Nanobody binding to a YscD cytoplasmic domain-containing protein

The nanobody covered a patch of beta strands and neighbouring loops, including both ends of the chain shown, on a YscD cytoplasmic domain-containing protein from Gammaproteobacteria incertae sedis. All structures and binding outcomes here were computed, and none was measured in an assay.

Target: MEELVVQVGTRHGRVAEVFRSGGERITFGRGYDNSLILTDPYIAPTQVAVEQRDGEWFVDVLDDTNPTRLNSHEISGAGHAIASGDQLSIGRSRLTLFSSSQPV

Starting nanobody: QVQLQESGGGLEQPGGSLRLSCATSGVLSNLVSIGWYRQAPGKQRELVATFQSNGIRLYADFVEGRFTISRDNAKNTVYLQMNGLRPEDTAVYYCHALLLDPSLSRFVDYWGQGTQVTVSS

Predicted complex (target, then binder):
Amino acid sequence: MEELVVQVGTRHGRVAEVFRSGGERITFGRGYDNSLILTDPYIAPTQVAVEQRDGEWFVDVLDDTNPTRLNSHEISGAGHAIASGDQLSIGRSRLTLFSSSQPV
Amino acid sequence: QVQLQESGGGLEQPGGSLRLSCATSGVLSNLVSIGWYRQAPGKQRELVATFQSNGIRLYADFVEGRFTISRDNAKNTVYLQMNGLRPEDTAVYYCHALLLDPSLSRFVDYWGQGTQVTVSS
């Protein structure tokens, strides 16, 4: 089972937490039933899912009321591939993603 | 084999300074991050500061600008400069590295032995 590490920070360089999961589908949002709970009014109750498909990781945008950015690009919809070191921006959070299936 | 060796802990007065050093040995291939955690008596280990492989530096909220993480690649050493020390900073400080082990497709944690920082009340 491959792993995902998410290092959560803000645009001001503060670390909120380091999240580590071996699950195949991980959700990020403000709601309490997410895998990673991000307490931020500009983050939807469930905003993104990060899901493993065929040994690779993808970001699916589940709620686009507020923007989701992967690196410098606003994204919507499903199927956005992740490379280790990629930065996902939602609300005031900057999430650096590392996949165990890819070199760092 | 990666090994981490902390030094620089000690006893300080409130408002004082210490610089912690973490000497690294072995190959740091596929490094995700390297940094510092601390554990005070009766508390869980908590992240203090980390240096990500992409160059980003992150700090816990309680740092409040008082600590600075830095890295000297020529010396294979990571530093934590601690200024404005407070009694609540009293803890064992651990160097921590997170690496990818590609043969296992797993992230592996490496920890030092810890160095005690004590700030008098």

Numbering runs sequentially along each chain and follows no antibody scheme. At the start, CDR1 and CDR2 met target strand residues Q7, T96 and F98, while CDR2 and the framework lay along the target's G13–V15 loop. CDR3 covered target E3, V5, R20 and the stretch from F98 onward. Each candidate carried substitutions in the binder and was compared with the baseline, the best design up to that point.

Candidate 1. With S33I in CDR1, the binder was predicted to outbind the baseline, and this design took its place. The serine had hydrogen bonded to target Q7, whereas isoleucine packed against both Q7 and target F98. Binder T50 picked up a hydrogen bond to Q7, and binder Q52 gained contact with F98. The interface probably acquired nonpolar packing without leaving the glutamine short of partners.

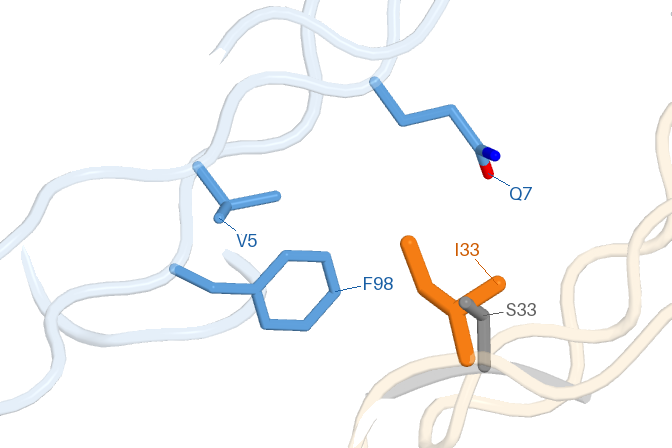
S33I beside target V5, Q7 and F98, with the old side chain gray, the new one orange and target residues blue. Dashes in these pictures mark polar contacts in a single prediction; the text counts only contacts that most of the models share.

Candidate 2. With I33G/L104I/F107Y/V108L, the predicted hold on the target loosened sharply, and the baseline stayed. No reliable complex emerged. Binder L104 and V108 had only grazed the target, so the likelier causes were the missing side chain at 33 and the hydroxyl added to F107, which had nestled among target E3, V5 and F98–S100.

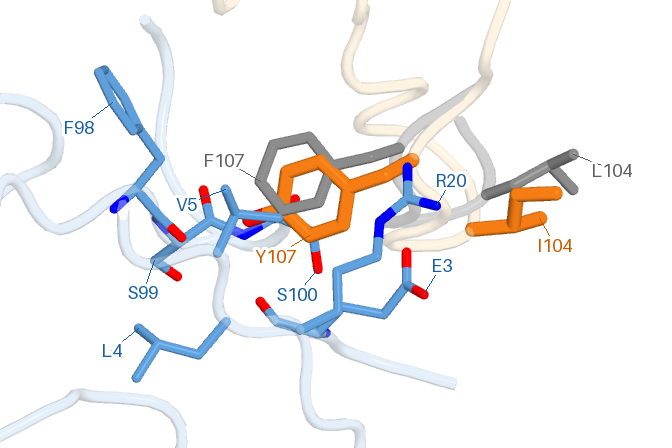
F107Y and L104I overlaid on the baseline pose, near target E3, V5 and F98.

Candidate 3. I33T was an affinity-reducing change in the model and was dropped. Threonine barely reached target Q7 and no longer packed on target F98. It is branched like isoleucine but smaller and more polar, which suggested that branching alone was not enough here.

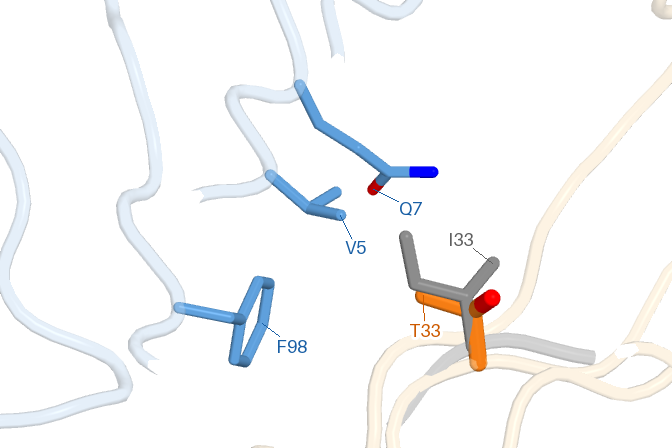
I33T with target V5, Q7 and F98.

Candidate 4. With R57L/L98I/L100M/R106Y, the binder was predicted to fall far short of the baseline, which was retained. In CDR3, I98 lost leucine's packing on target V5, and M100 exchanged target V104 for Q102 and P103. Positions 57 and 106 remained marginal. Binder I33 also lost its packing on target Q7, and binder Q52 its hydrogen bond to it, which may have outweighed new contacts with target L4 and E17.

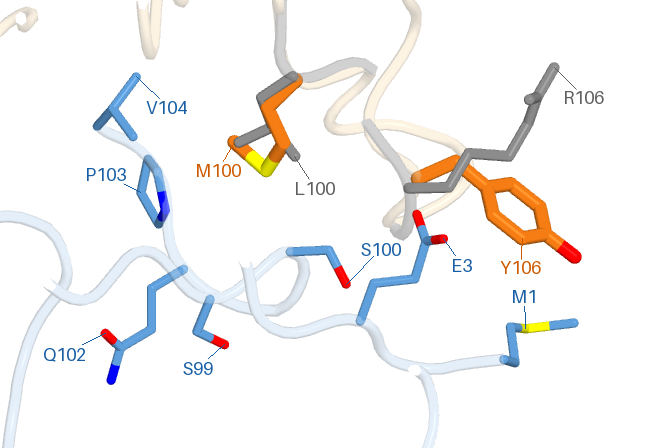
L100M and R106Y with target E3, S100, Q102, P103 and V104.

Candidate 5. With V32I/I33S/Q52L/I56T, the computed grip weakened greatly, and the set was rejected. The binder's placement was too uncertain to read contacts from. Serine at 33 undid the earlier gain, and leucine at 52 could not replace glutamine's hydrogen bonds to target Q7 and T96, so Q7 plausibly lost support from both sides.

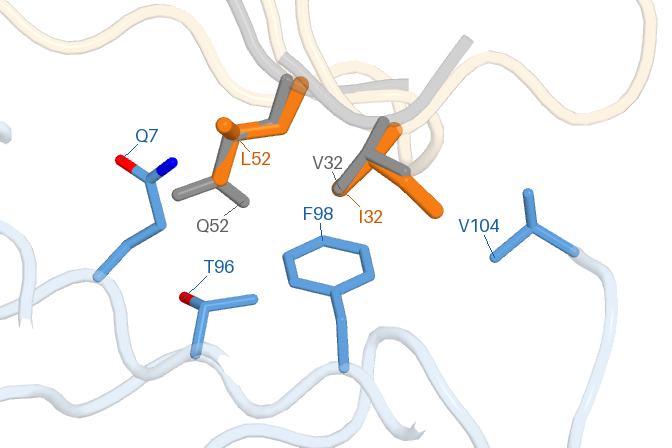
Q52L and V32I with target Q7, T96, F98 and V104.

Candidate 6. L100V/S105G/F107G/D109W was predicted to reduce affinity severely and went no further. The model found no dependable binding position. These CDR3 substitutions removed the broadly packed ring of binder F107 and the acid that paired with target R20. They also shortened binder L100 and added flexible glycines, any of which could have contributed.

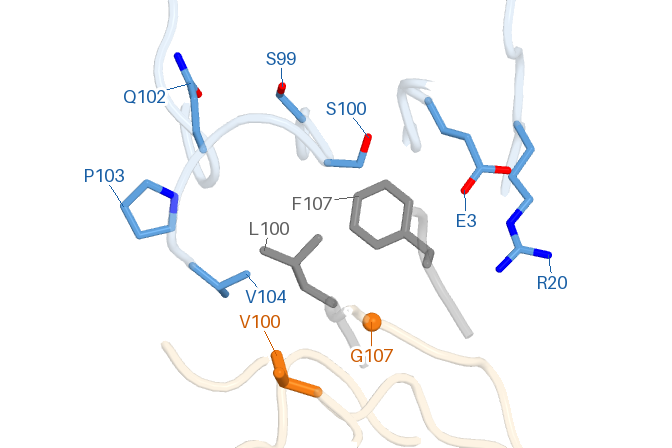
F107G and L100V placed on the baseline pose, near target E3, R20, S100 and V104.

Candidate 7. With S105R in CDR3, the binder appeared to match the baseline in predicted binding, so the baseline stood. Arginine kept the backbone hydrogen bond to target S100, packed on target E2 and S101, and formed a salt bridge with E2. An ion pair on a terminal loop may earn little once water and lost mobility are accounted for.

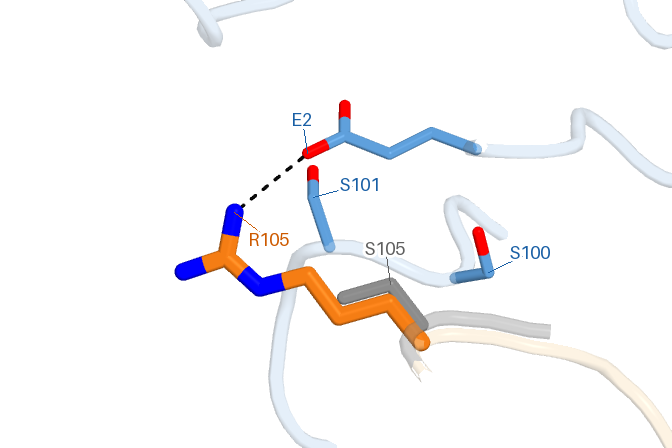
S105R with target E2, S100 and S101.

Candidate 8. With V32I/I33T/Q52L/P102T, the modelled hold loosened, and nothing was carried forward. Binder L52 still packed on target Q7, T96 and F98 but made no hydrogen bonds, and binder T50 let go of Q7. Binder I32 and L100 lost target V104, while position 102 remained without a steady contact. I33T again gave up its packing and had been detrimental alone, so the cost of the other substitutions was unclear.

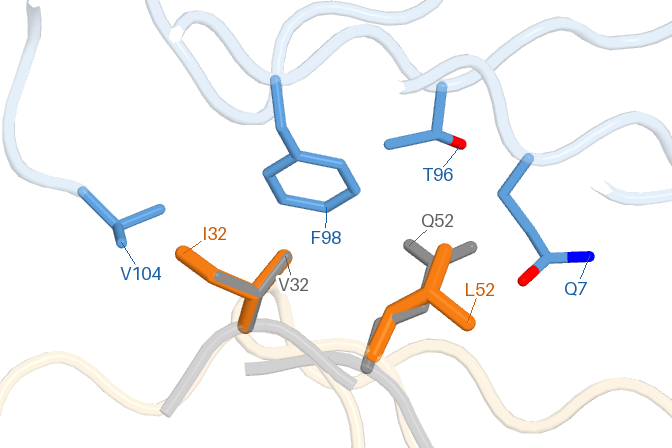
Q52L and V32I alongside target Q7, T96, F98 and V104.

Candidate 9. L31F/I33M/I56Q was strongly affinity-reducing in the prediction and was discarded. No trustworthy pose was obtained. Binder L31 and I56 had only brushed target V104 and Q87, respectively. Flexible methionine may have fitted against target Q7 and F98 less well than isoleucine, although the added bulk at 31 could also have disturbed CDR1.

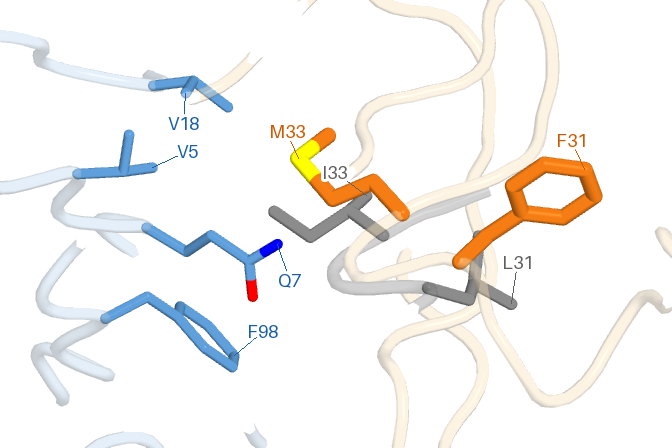
I33M and L31F with target V5, Q7, V18 and F98.

Candidate 10. With L100A/S105Q/R106F, the binder was expected to underperform the baseline, which stayed. Alanine kept contact with target S100 but not V104, and binder V32 lost V104 as well. Binder Q105 added packing on target E2 and S101, and binder F106 on target E3. These and other new contacts apparently failed to make up for the thinner nonpolar cover around V104.

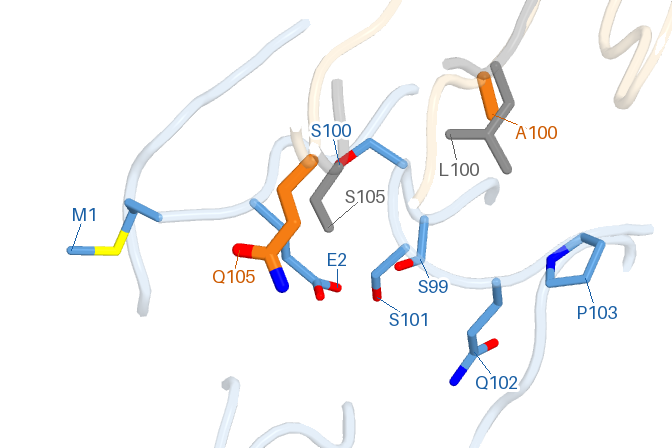
S105Q and L100A with target E2, S100, S101 and Q102.

Candidate 11. With S53I/L58N/L98W/F107T, the predicted hold slackened drastically, and the baseline was kept. The complex could not be modelled with confidence. Binder L58, which had packed on target Q7, G13 and V15, became polar, as did binder F107. Tryptophan may also have crowded target V5, but the effects could not be separated.

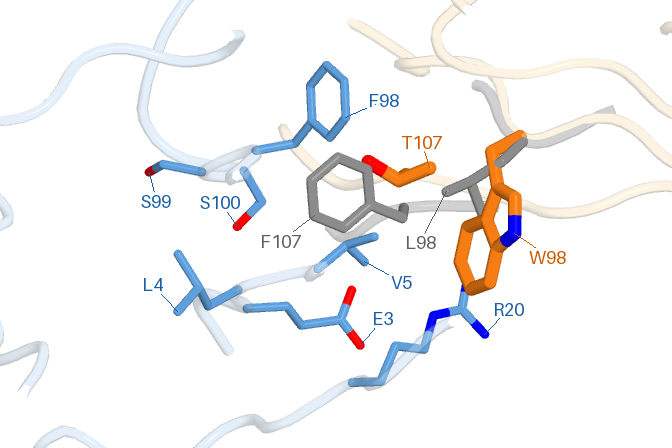
F107T and L98W superimposed on the baseline pose, near target L4, V5, R20 and F98.

Candidate 12. I33L/L100D/F107Y brought a large drop in computed affinity and was not adopted. Again there was no credible pose. Aspartate put a charge where binder L100 had packed on target V104, a poor chemical match. The milder substitutions at 33 and 107 both altered close packing against target F98 and could not be assumed harmless.

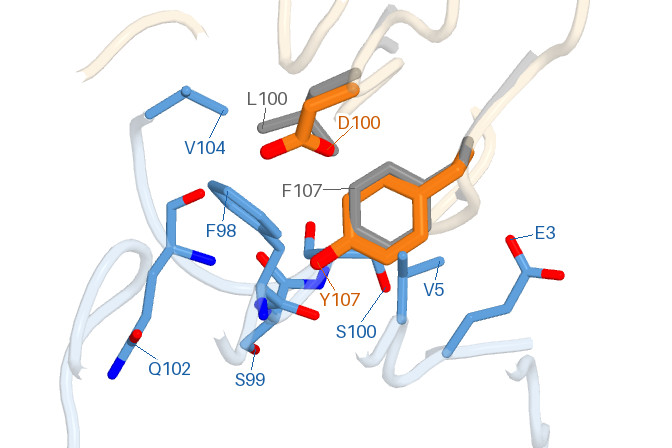
F107Y and L100D laid onto the baseline pose, near target E3, F98, S100 and V104.

Candidate 13. With T50V/Y59I/F107M, the binder was predicted to trail the baseline by a wide margin and was set aside. Its position on the target was unresolved. Valine lacked the hydroxyl of binder T50, a hydrogen-bond partner of target Q7, and methionine lacked the flat ring of F107. Binder Y59 had bonded to target G13 and V15 through its backbone, so any harm there was probably indirect.

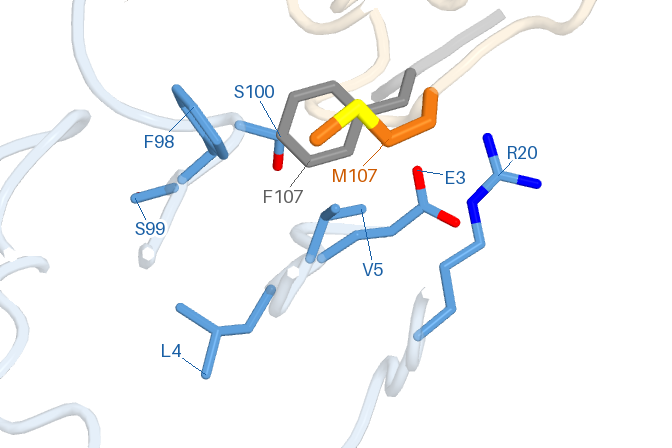
F107M overlaid on the baseline pose, near target E3, V5, F98 and S100.

Candidate 14. With S53N/L98I/S105R/R106K, the modelled hold tightened, and this became the baseline. Binder R105 again paired with target E2, and binder K106 packed on target E3, placing basic residues along the acidic N-terminus. Binder L47 and F107 gained target E17 and L4, respectively. However, binder I98 lost its packing on target V5, Q52 lost target F98, and N53 stayed peripheral. S105R had been neutral alone, so the gain presumably required at least one of the other substitutions.

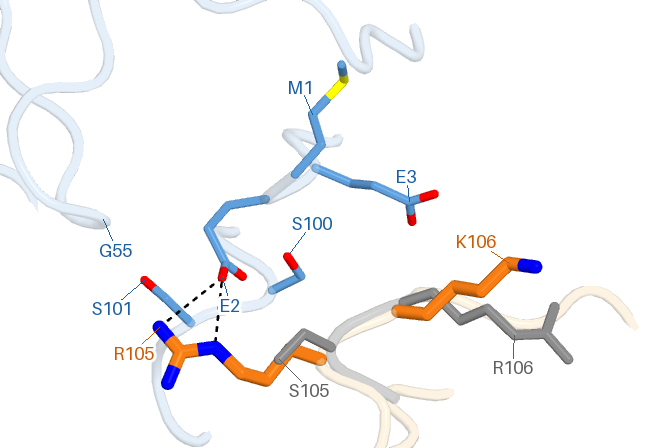
S105R and R106K with target E2, E3, S100 and S101.

Candidate 15. Q52N/N54G/K106R was predicted to enhance affinity and became the new baseline. Binder N52 kept the hydrogen bond to target Q7 and traded target T96 for packing on F98. Binder G54 made no steady contact, and the restored R106 only skimmed target E3 and S100. New backbone hydrogen bonds joined binder I56 to Q7 and binder F107 to target R20. A shorter amide and a glycine may have let CDR2 settle more favorably, though neither was tested alone.

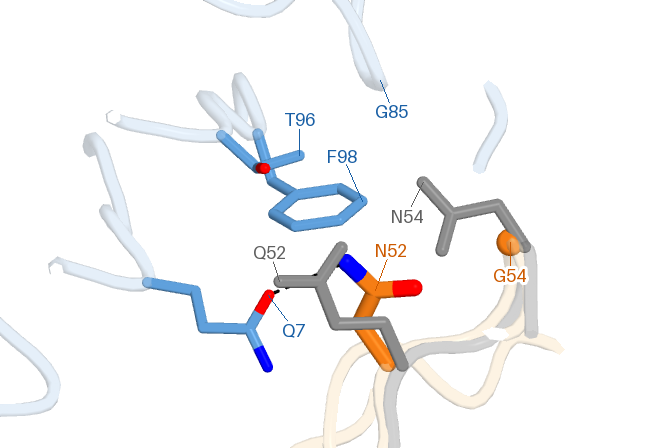
Q52N and N54G with target Q7, T96 and F98.

Candidate 16. With N52K, the binder was computed to bind far more weakly than the baseline, so asparagine stayed. Lysine left target Q7 and F98 and hydrogen bonded to target Q87 instead. Binder T50 and I56 lost their hydrogen bonds to Q7 too. The long, charged side chain seemed to disrupt the whole network around that glutamine.

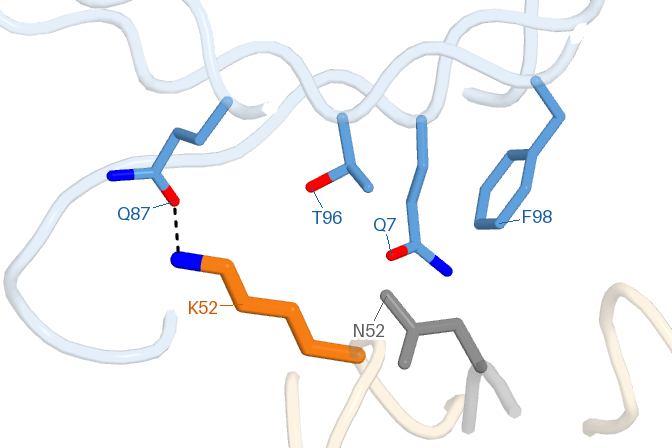
N52K with target Q7, Q87, T96 and F98.

Candidate 17. With V32I/N53S/I56T/D101N, the predicted hold eased, and the baseline was unchanged. Binder I32 packed on target F98 and V104 as valine had, and positions 53 and 101 contributed little before or after. The backbone bonds from binder 56 to target Q7 and from binder F107 to target R20 disappeared, as did binder L100's packing on V104. This suggested a subtle shift of the loops that could not be traced to one substitution.

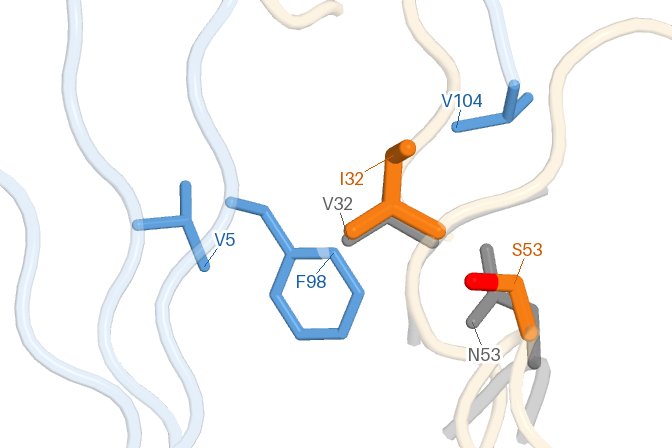
V32I and N53S with target V5, F98 and V104.

The best design was candidate 15, which carried S33I/Q52N/S53N/N54G/L98I/S105R relative to the start and was predicted to bind far better, with a confidently modelled interface.

Final nanobody: QVQLQESGGGLEQPGGSLRLSCATSGVLSNLVIIGWYRQAPGKQRELVATFNNGGIRLYADFVEGRFTISRDNAKNTVYLQMNGLRPEDTAVYYCHAILLDPSLRRFVDYWGQGTQVTVSS

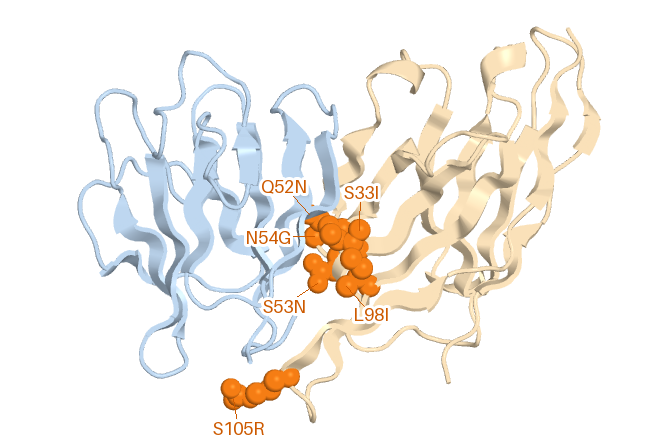
The final complex, with the target pale blue, the binder pale orange and side chains that differ from the start as orange spheres.

The predictions favored a binder that surrounded target Q7 with hydrogen bonds while packing against target F98. That meant isoleucine at binder 33, a neutral amide at 52, and support from the T50 hydroxyl and the I56 backbone. Small polar residues at 33 and lysine at 52 were the clearest things to avoid.

In CDR3, the favored design spread F107 across target E3–V5 and F98–S100. Every candidate that replaced it lost its pose, though each carried other substitutions too. Aliphatic side chains suited the nonpolar spots, with binder V32 and L100 on target V104, I98 on target V5, and L47 and L58 on target V15, beside the backbone pairing of binder Y59. Complementary charges completed the interface: binder D61 with target R14, D109 with target R20, and R105 with target E2, the last giving no predicted benefit alone. Overall, the predictions favored protecting the contacts around target Q7 and F98 over adding new ones at the edges.